Client: What is the starting design, and how does it sit on its target?

The target is a bacterial cold shock protein: MAVFLHSGCRTSGQNLREERKREAMPEGKVKWFNEQKGFGFIEKDEGGDVFVHYSAIQSSGFKTLYEGQRVSFEVQTGQKGPAAVNVKPI

The starting design is a 72-residue minibinder: SPYAEFIELLEKLAEIVRDRREKGELTEAWAEMIKDILEELIKEGKEDFGEDDEFFDKIYEEILRLLEAEAQ

Predicted complex (target, then binder):
């Protein structure tokens, strides 16, 4: 980071932001995804599995995921509990 | 076959639950998510393959058992 990086508490704040950013923008690996039913599970880097529905996949092409695929996502708690949203391949 | 693929899907869900239970990381919130997914899958399976399929009832009860034992 060039600006030394742009704030007075940057090192400490950036470490907190990096950890909160990972919590706010979790990353993980697709554990499995069933194309016919349109859902699957992502293994979060921080631990634990999160449900993903195909409609949450942010892809310009076919909305599917592959086992082992790295993704970024957000966790949103809905009527059916926590689920991944804004799932993007990375 | 569509039935065999559906059974395999239910088995994959059960494995997710077993793995989480073995790690000692099965929380009540996570268990509720799994229960909701399971109930919807079983509803779809009964609509697609028949209300009287005893395997659906058996795997439903097995997964609930795994979830309840951890919740207690």
């Amino acid at each position: 980071m060039a600006v030394f990086l742009h704030s007075g508490c940057r090192t400490s704040g950036q470490n907190l932001r990096e950890e909160r950013k990972r919590e706010a923008m979790p990353e993980g690996k697709v554990k499995w995804f069933n194309e016919q039913k349109g859902f699957g599970f992502i293994e979060k880097d921080e631990g634990g599995d999160v449900f993903v529905h195909y409609s949450a996949i942010q892809s310009s092409g076919f909305k599917t995921l592959y086992e082992g695929q790295r993704v970024s996502f957000e966790v949103q708690t809905g009527q059916k509990g926590p689920a991944a949203v804004n799932v993007k391949p990375i | 076959s569509p039935y065999a693929e559906f059974i395999e899907l239910l088995e994959k869900l059960a494995e997710i639950v077993r793995d989480r239970r073995e790690k000692g990381e099965l929380t009540e919130a996570w268990a509720e998510m799994i229960k909701d997914i399971l109930e919807e899958l079983i509803k779809e399976g009964k609509e697609d393959f028949g209300e009287d399929d005893e395997f659906f009832d058996k795997i439903y009860e097995e997964i609930l058992r795994l979830l309840e034992a951890e919740a207690q």

Consultant: Two binder helices lie across a strand surface bearing the target's aromatic W32, F39, F41 and F51, with charged K31, K37 and D49 around them. The structures and every effect on binding are computed by modelling the interface, not measured. Each trial is compared with the reference, the best design so far.

Client: Take L13K, where the binder's leucine rests against target F41. Which way does binding move?

Consultant: Sharply downward, in the prediction, and no reliable placement of the binder emerges. A charge probably cannot be buried against that aromatic ring.

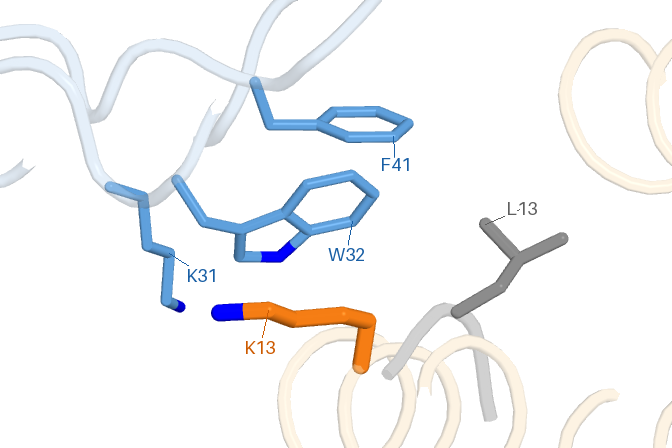
L13K laid onto the earlier design's pose near target K31, W32 and F41, with the old side chain gray, the new one orange and target residues blue. In every panel, a dashed line is a polar contact in that particular model; the text follows the consensus of the predictions, so the two can differ.

Client: Binder F6 leans on target K37. What does F6H do to complex formation?

Consultant: It is predicted to be about unaffected, so F6 stays. Histidine only grazes target K37, suggesting that close contact here matters little.

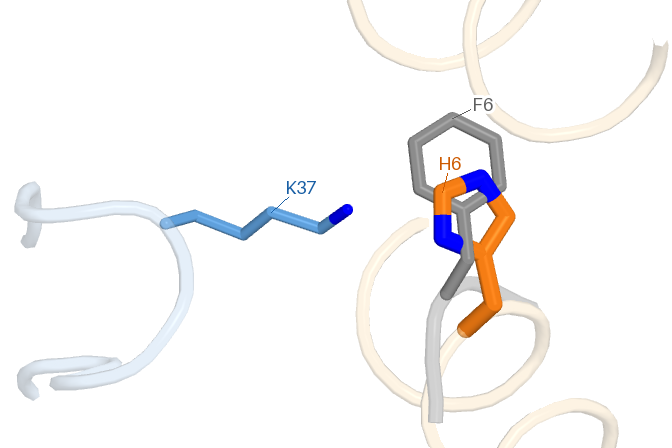
F6H beside target K37.

Client: Binder L9 nestles among target W32, N34, K37 and F39. How does L9Y fare?

Consultant: It is predicted to fare worse, with no dependable pose. The enclosed site may suit leucine better than a bulky ring with a polar tip.

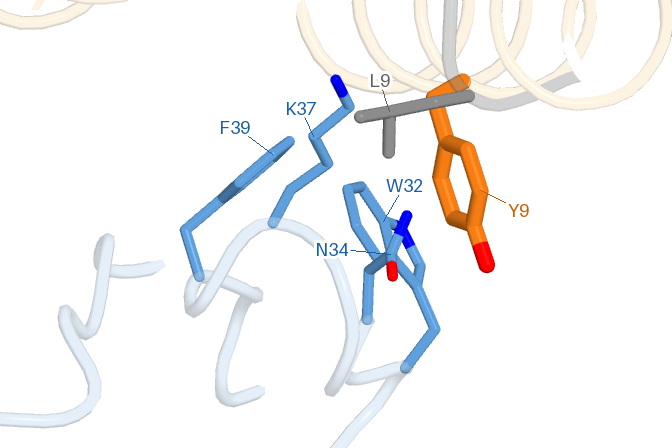
L9Y among target W32, N34, K37 and F39.

Client: Binder M33 touches target F51 and P82. Does M33L make a weaker binder?

Consultant: A stronger one, by prediction, and it becomes the reference. Leucine keeps the contact with target F51, perhaps at less cost in flexibility. Polar contacts also shift: binder R20 takes over from W30 in hydrogen bonding to the target's D49 backbone, binder D36 pairs with target K80, and binder D19 and D48 lose their salt bridges. The source of the gain is therefore uncertain.

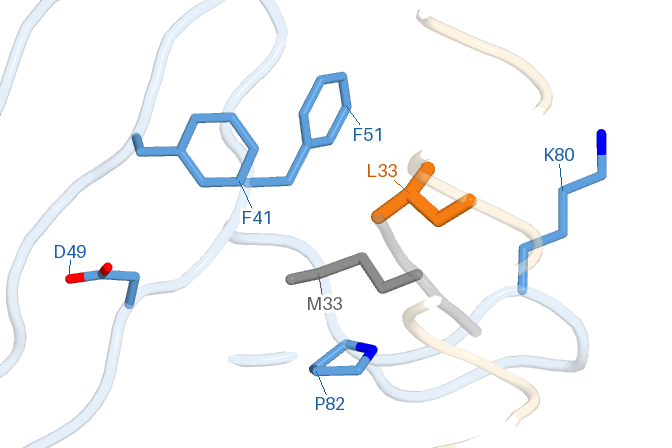
M33L with target F41, D49, F51, K80 and P82.

Client: What's the verdict on I37V, where the binder's isoleucine meets target F39 and F51?

Consultant: No real change in predicted binding, so isoleucine stays. Valine reaches both rings, which suggests the extra carbon is dispensable.

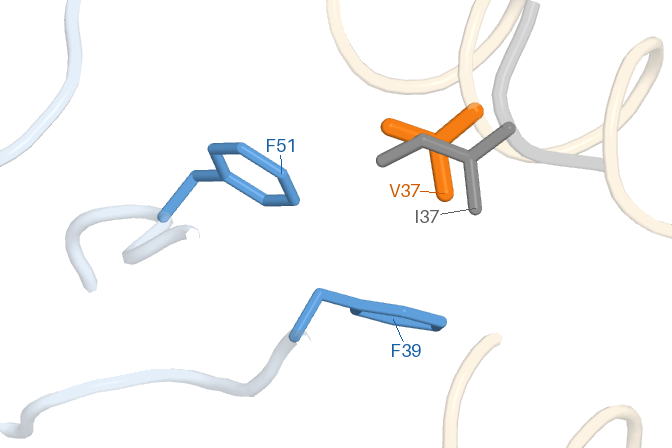
I37V against target F39 and F51.

Client: Binder I16 lies against target K31, W32 and F41. Where does I16T take binding?

Consultant: In no clear direction, as modelled, and it is not kept. Threonine still touches target F41 and hydrogen bonds to target W32, possibly offsetting lost nonpolar contact.

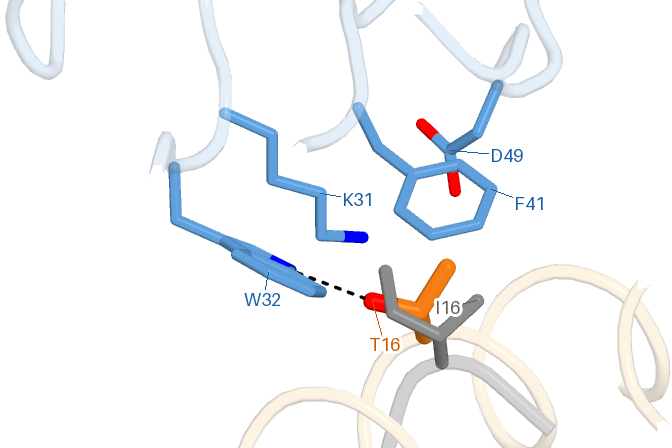
I16T with target K31, W32, F41 and D49.

Client: Binder R20 hydrogen bonds to the backbone of target D49. How does R20N affect complex formation?

Consultant: It is predicted to be strongly favored, and R20N joins M33L in the reference. Asparagine keeps that bond, adds another to target D49 and sits snugly against it. Binder D19 regains its salt bridge with target K31, and binder E25 meets target G48, although binder D36 loses target K80 and binder K23 nears the like-charged target K31. A short amide probably lets this end of the binder settle closer.

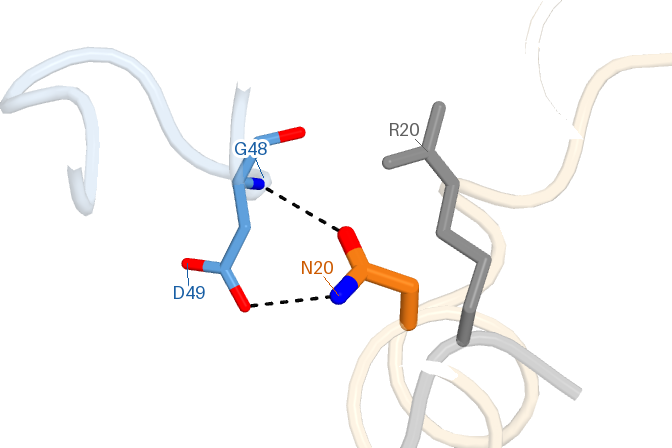
R20N beside target G48 and D49.

Client: How does N20Y fare, replacing that asparagine at target D49?

Consultant: Far worse, in the prediction. Tyrosine retains the backbone bond but not the additional one, and the contacts from binder D19 to target K31 and binder E25 to target G48 disappear. Like arginine, it may be too large for a close fit.

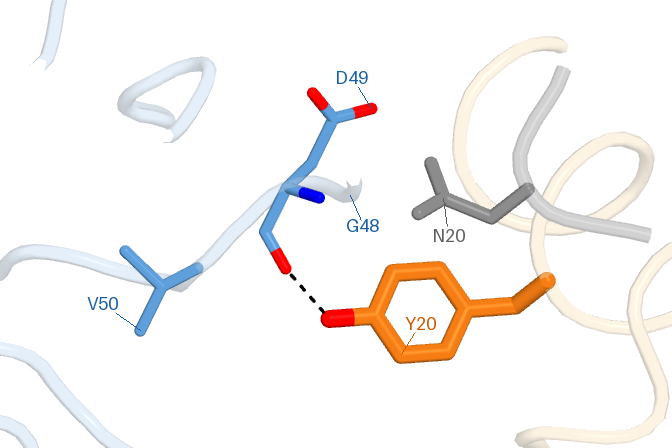
N20Y with target G48, D49 and V50.

Client: With N20 in place, binder I16 still contacts target K31, W32 and F41. Does I16T weaken binding now?

Consultant: Predicted binding is again equivalent, and isoleucine stays. Threonine touches target K31, F41 and D49 and hydrogen bonds to target W32. The site seems to accept a small, branched polar residue in either background.

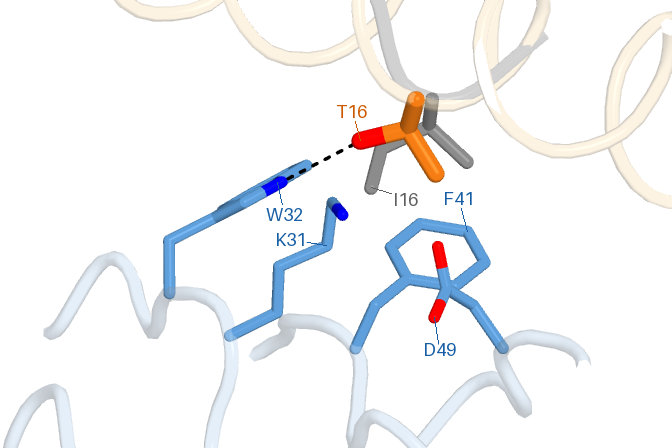
I16T near target K31, W32, F41 and D49.

Client: And the verdict on L9K, at the binder leucine surrounded by target W32, N34, K37 and F39?

Consultant: Much weaker predicted binding, with no trustworthy pose. Lysine would put a positive charge among aromatic rings and beside target K37. Together with tyrosine, it suggests a need for something compact and nonpolar.

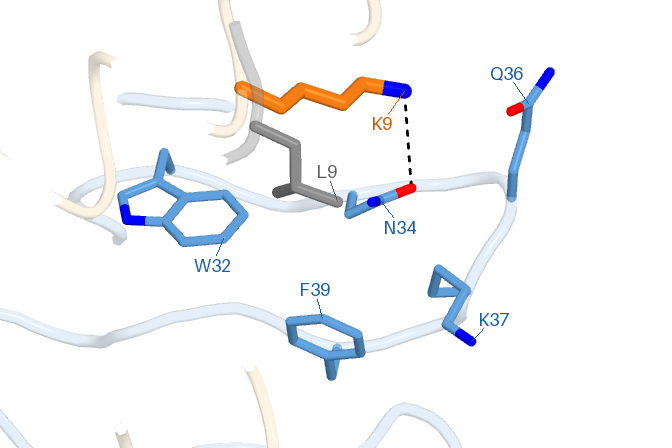
L9K among target W32, N34, Q36, K37 and F39.

Client: Which way does binding go with L13M, at the binder's contact with target F41?

Consultant: Downward, as computed. Methionine touches target W32 and F39 instead of F41. Being hydrophobic is apparently not enough, and leucine's branched shape probably matters.

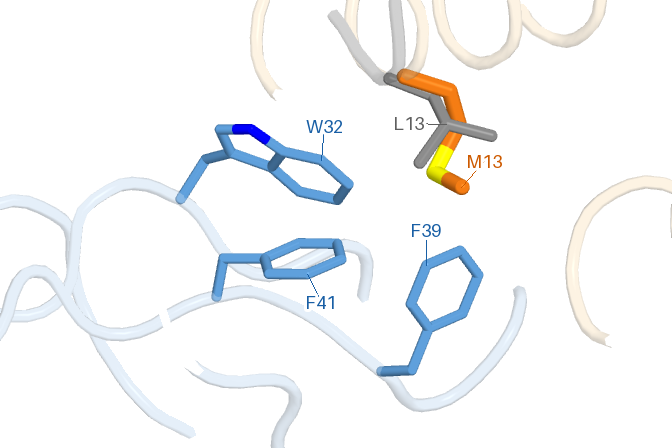
L13M with target W32, F39 and F41.

Client: What does F6W, at the binder ring lying on target K37, mean for complex formation?

Consultant: It is predicted to be disfavored. Tryptophan still lies on target K37, so the contacts don't explain the drop. Since histidine is tolerated, size may be the problem.

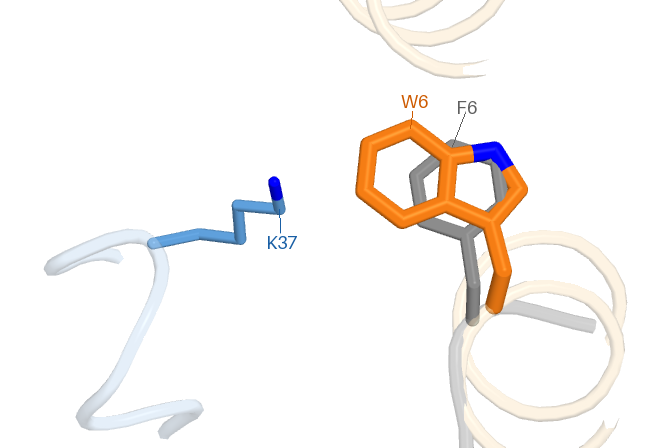
F6W beside target K37.

Client: Binder L41 sits against target K37 and F39. How does L41F compare?

Consultant: It is predicted to fare far worse. Phenylalanine keeps both partners, but binder I37 loses touch with target F39. The larger ring may wedge neighboring parts of the interface apart.

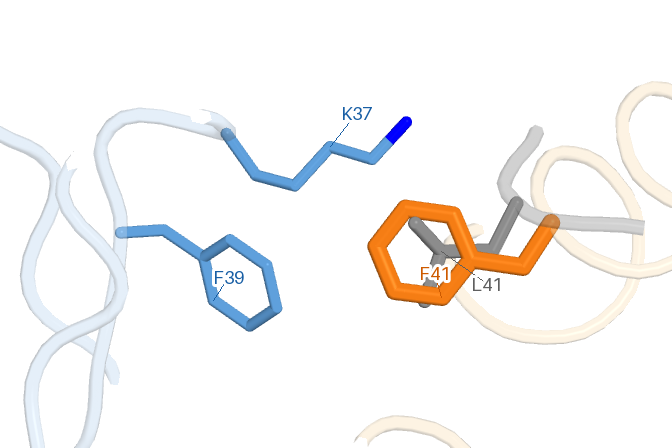
L41F against target K37 and F39.

Client: Binder K12 lies along target W32. Is K12L a weaker binder?

Consultant: Yes, it is predicted to be weaker, even though leucine also contacts target W32. Lysine may suit this spot because its long chain can cover the ring while its charge stays in water or interacts with the aromatic face.

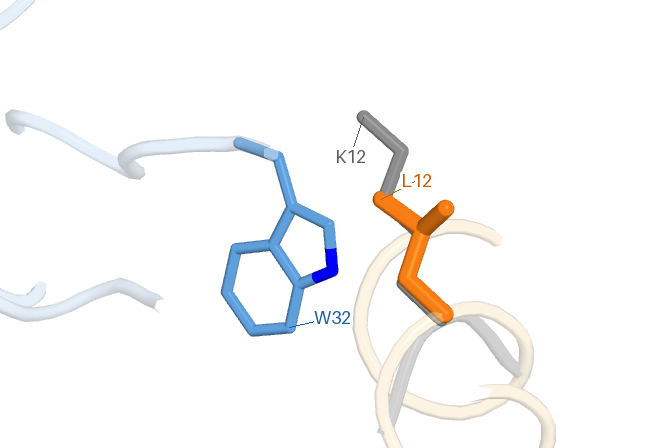
K12L beside target W32.

Client: Binder D19 forms a salt bridge with target K31. What's the verdict on D19E?

Consultant: No real predicted change, so aspartate stays. Glutamate preserves the bridge but comes near the negative target D49, so its extra reach seems to buy nothing.

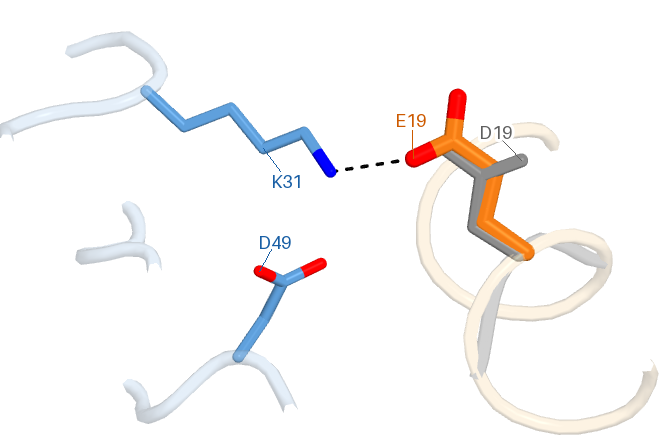
D19E with target K31 and D49.

Client: What direction does L13G give, removing the binder side chain that meets target F41?

Consultant: Predicted binding falls steeply, and the model cannot place the binder with confidence. Glycine would leave a cavity and may loosen the helix. Alongside lysine and methionine, it points to a need for a well-fitted hydrophobic group.

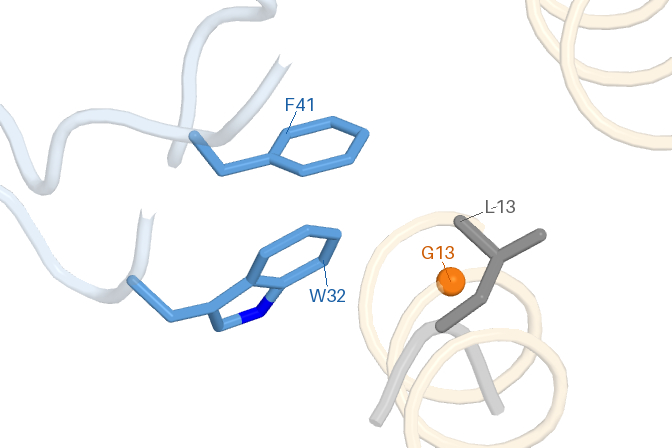
L13G near target W32 and F41.

Client: Binder K23 is close to the similarly charged target K31. How does K23L affect complex formation?

Consultant: It is predicted to stay about the same, and the mutation is not kept. Leucine removes the like-charge pairing and just brushes target G48. Any repulsion is probably mild, perhaps screened by water.

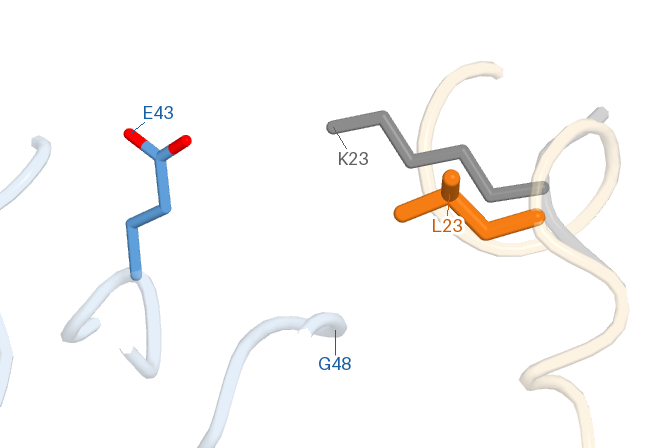
K23L with target E43 and G48.

Client: How does I16M fare, replacing the binder isoleucine against target K31, W32 and F41?

Consultant: Worse, by prediction. Methionine keeps those partners and adds target D49, but binder L13 shifts from target F41 to W32, and binder W30 from target P82 to F41. With threonine tolerated, the likely trouble is a longer chain displacing its neighbors.

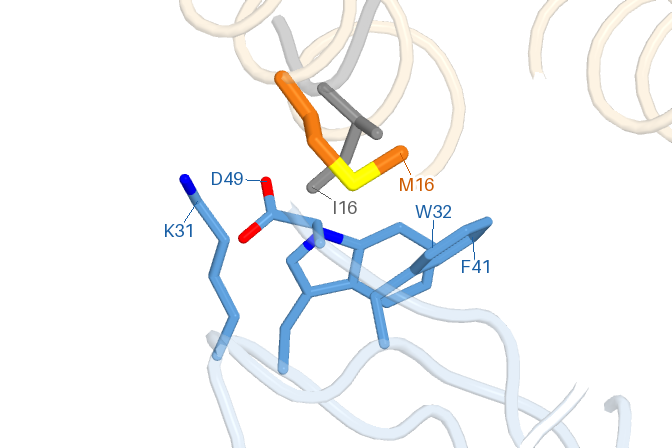
I16M with target K31, W32, F41 and D49.

Client: Binder L33 now contacts target F51, K80 and G81. Does L33F weaken binding?

Consultant: It is predicted to be equivalent, so leucine stays. Phenylalanine keeps those contacts and also reaches target A83. There seems to be room for a ring, but no reward for it.

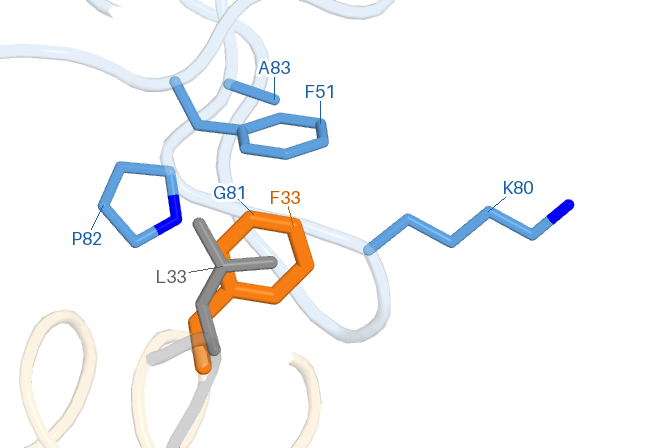
L33F with target F51, K80, G81, P82 and A83.

Client: Which design comes out best overall?

Consultant: The one carrying R20N/M33L, which has a confidently modelled interface and is predicted to bind far better than the start.

Its sequence is: SPYAEFIELLEKLAEIVRDNREKGELTEAWAELIKDILEELIKEGKEDFGEDDEFFDKIYEEILRLLEAEAQ

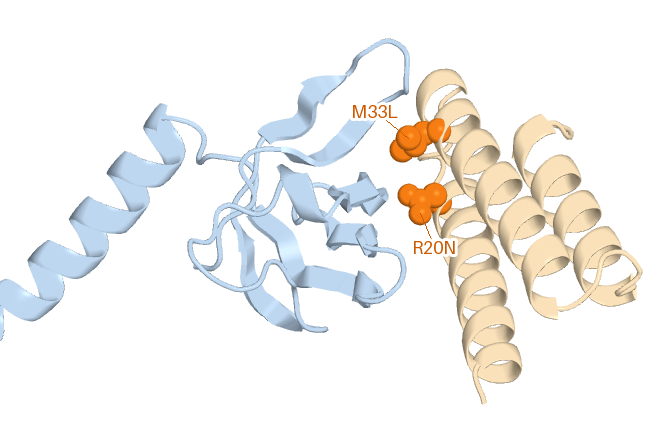
The whole final complex, with the target pale blue, the binder pale orange and the side chains changed by R20N/M33L as orange spheres.

Client: So what does this target want from a binder?

Consultant: The predictions favor closely fitted aliphatic side chains over the target's W32, F39 and F41, particularly leucines at binder positions 9, 13 and 41. Binder position 16 takes isoleucine or threonine, and 37 isoleucine or valine. Against target F51, binder position 33 favors leucine over methionine and accepts phenylalanine.

Around that core, they favor a short hydrogen-bonding asparagine at binder position 20 against target D49, and lysine over leucine at 12 against target W32. Either acid serves at binder position 19 opposite target K31, and removing the charge at 23 gains nothing.

On the binder, they argue against lysine at 9 or 13, a cavity at 13, methionine at 13 or 16, and larger rings at 6, 9, 20 or 41. Fit appears to count for more than added contact.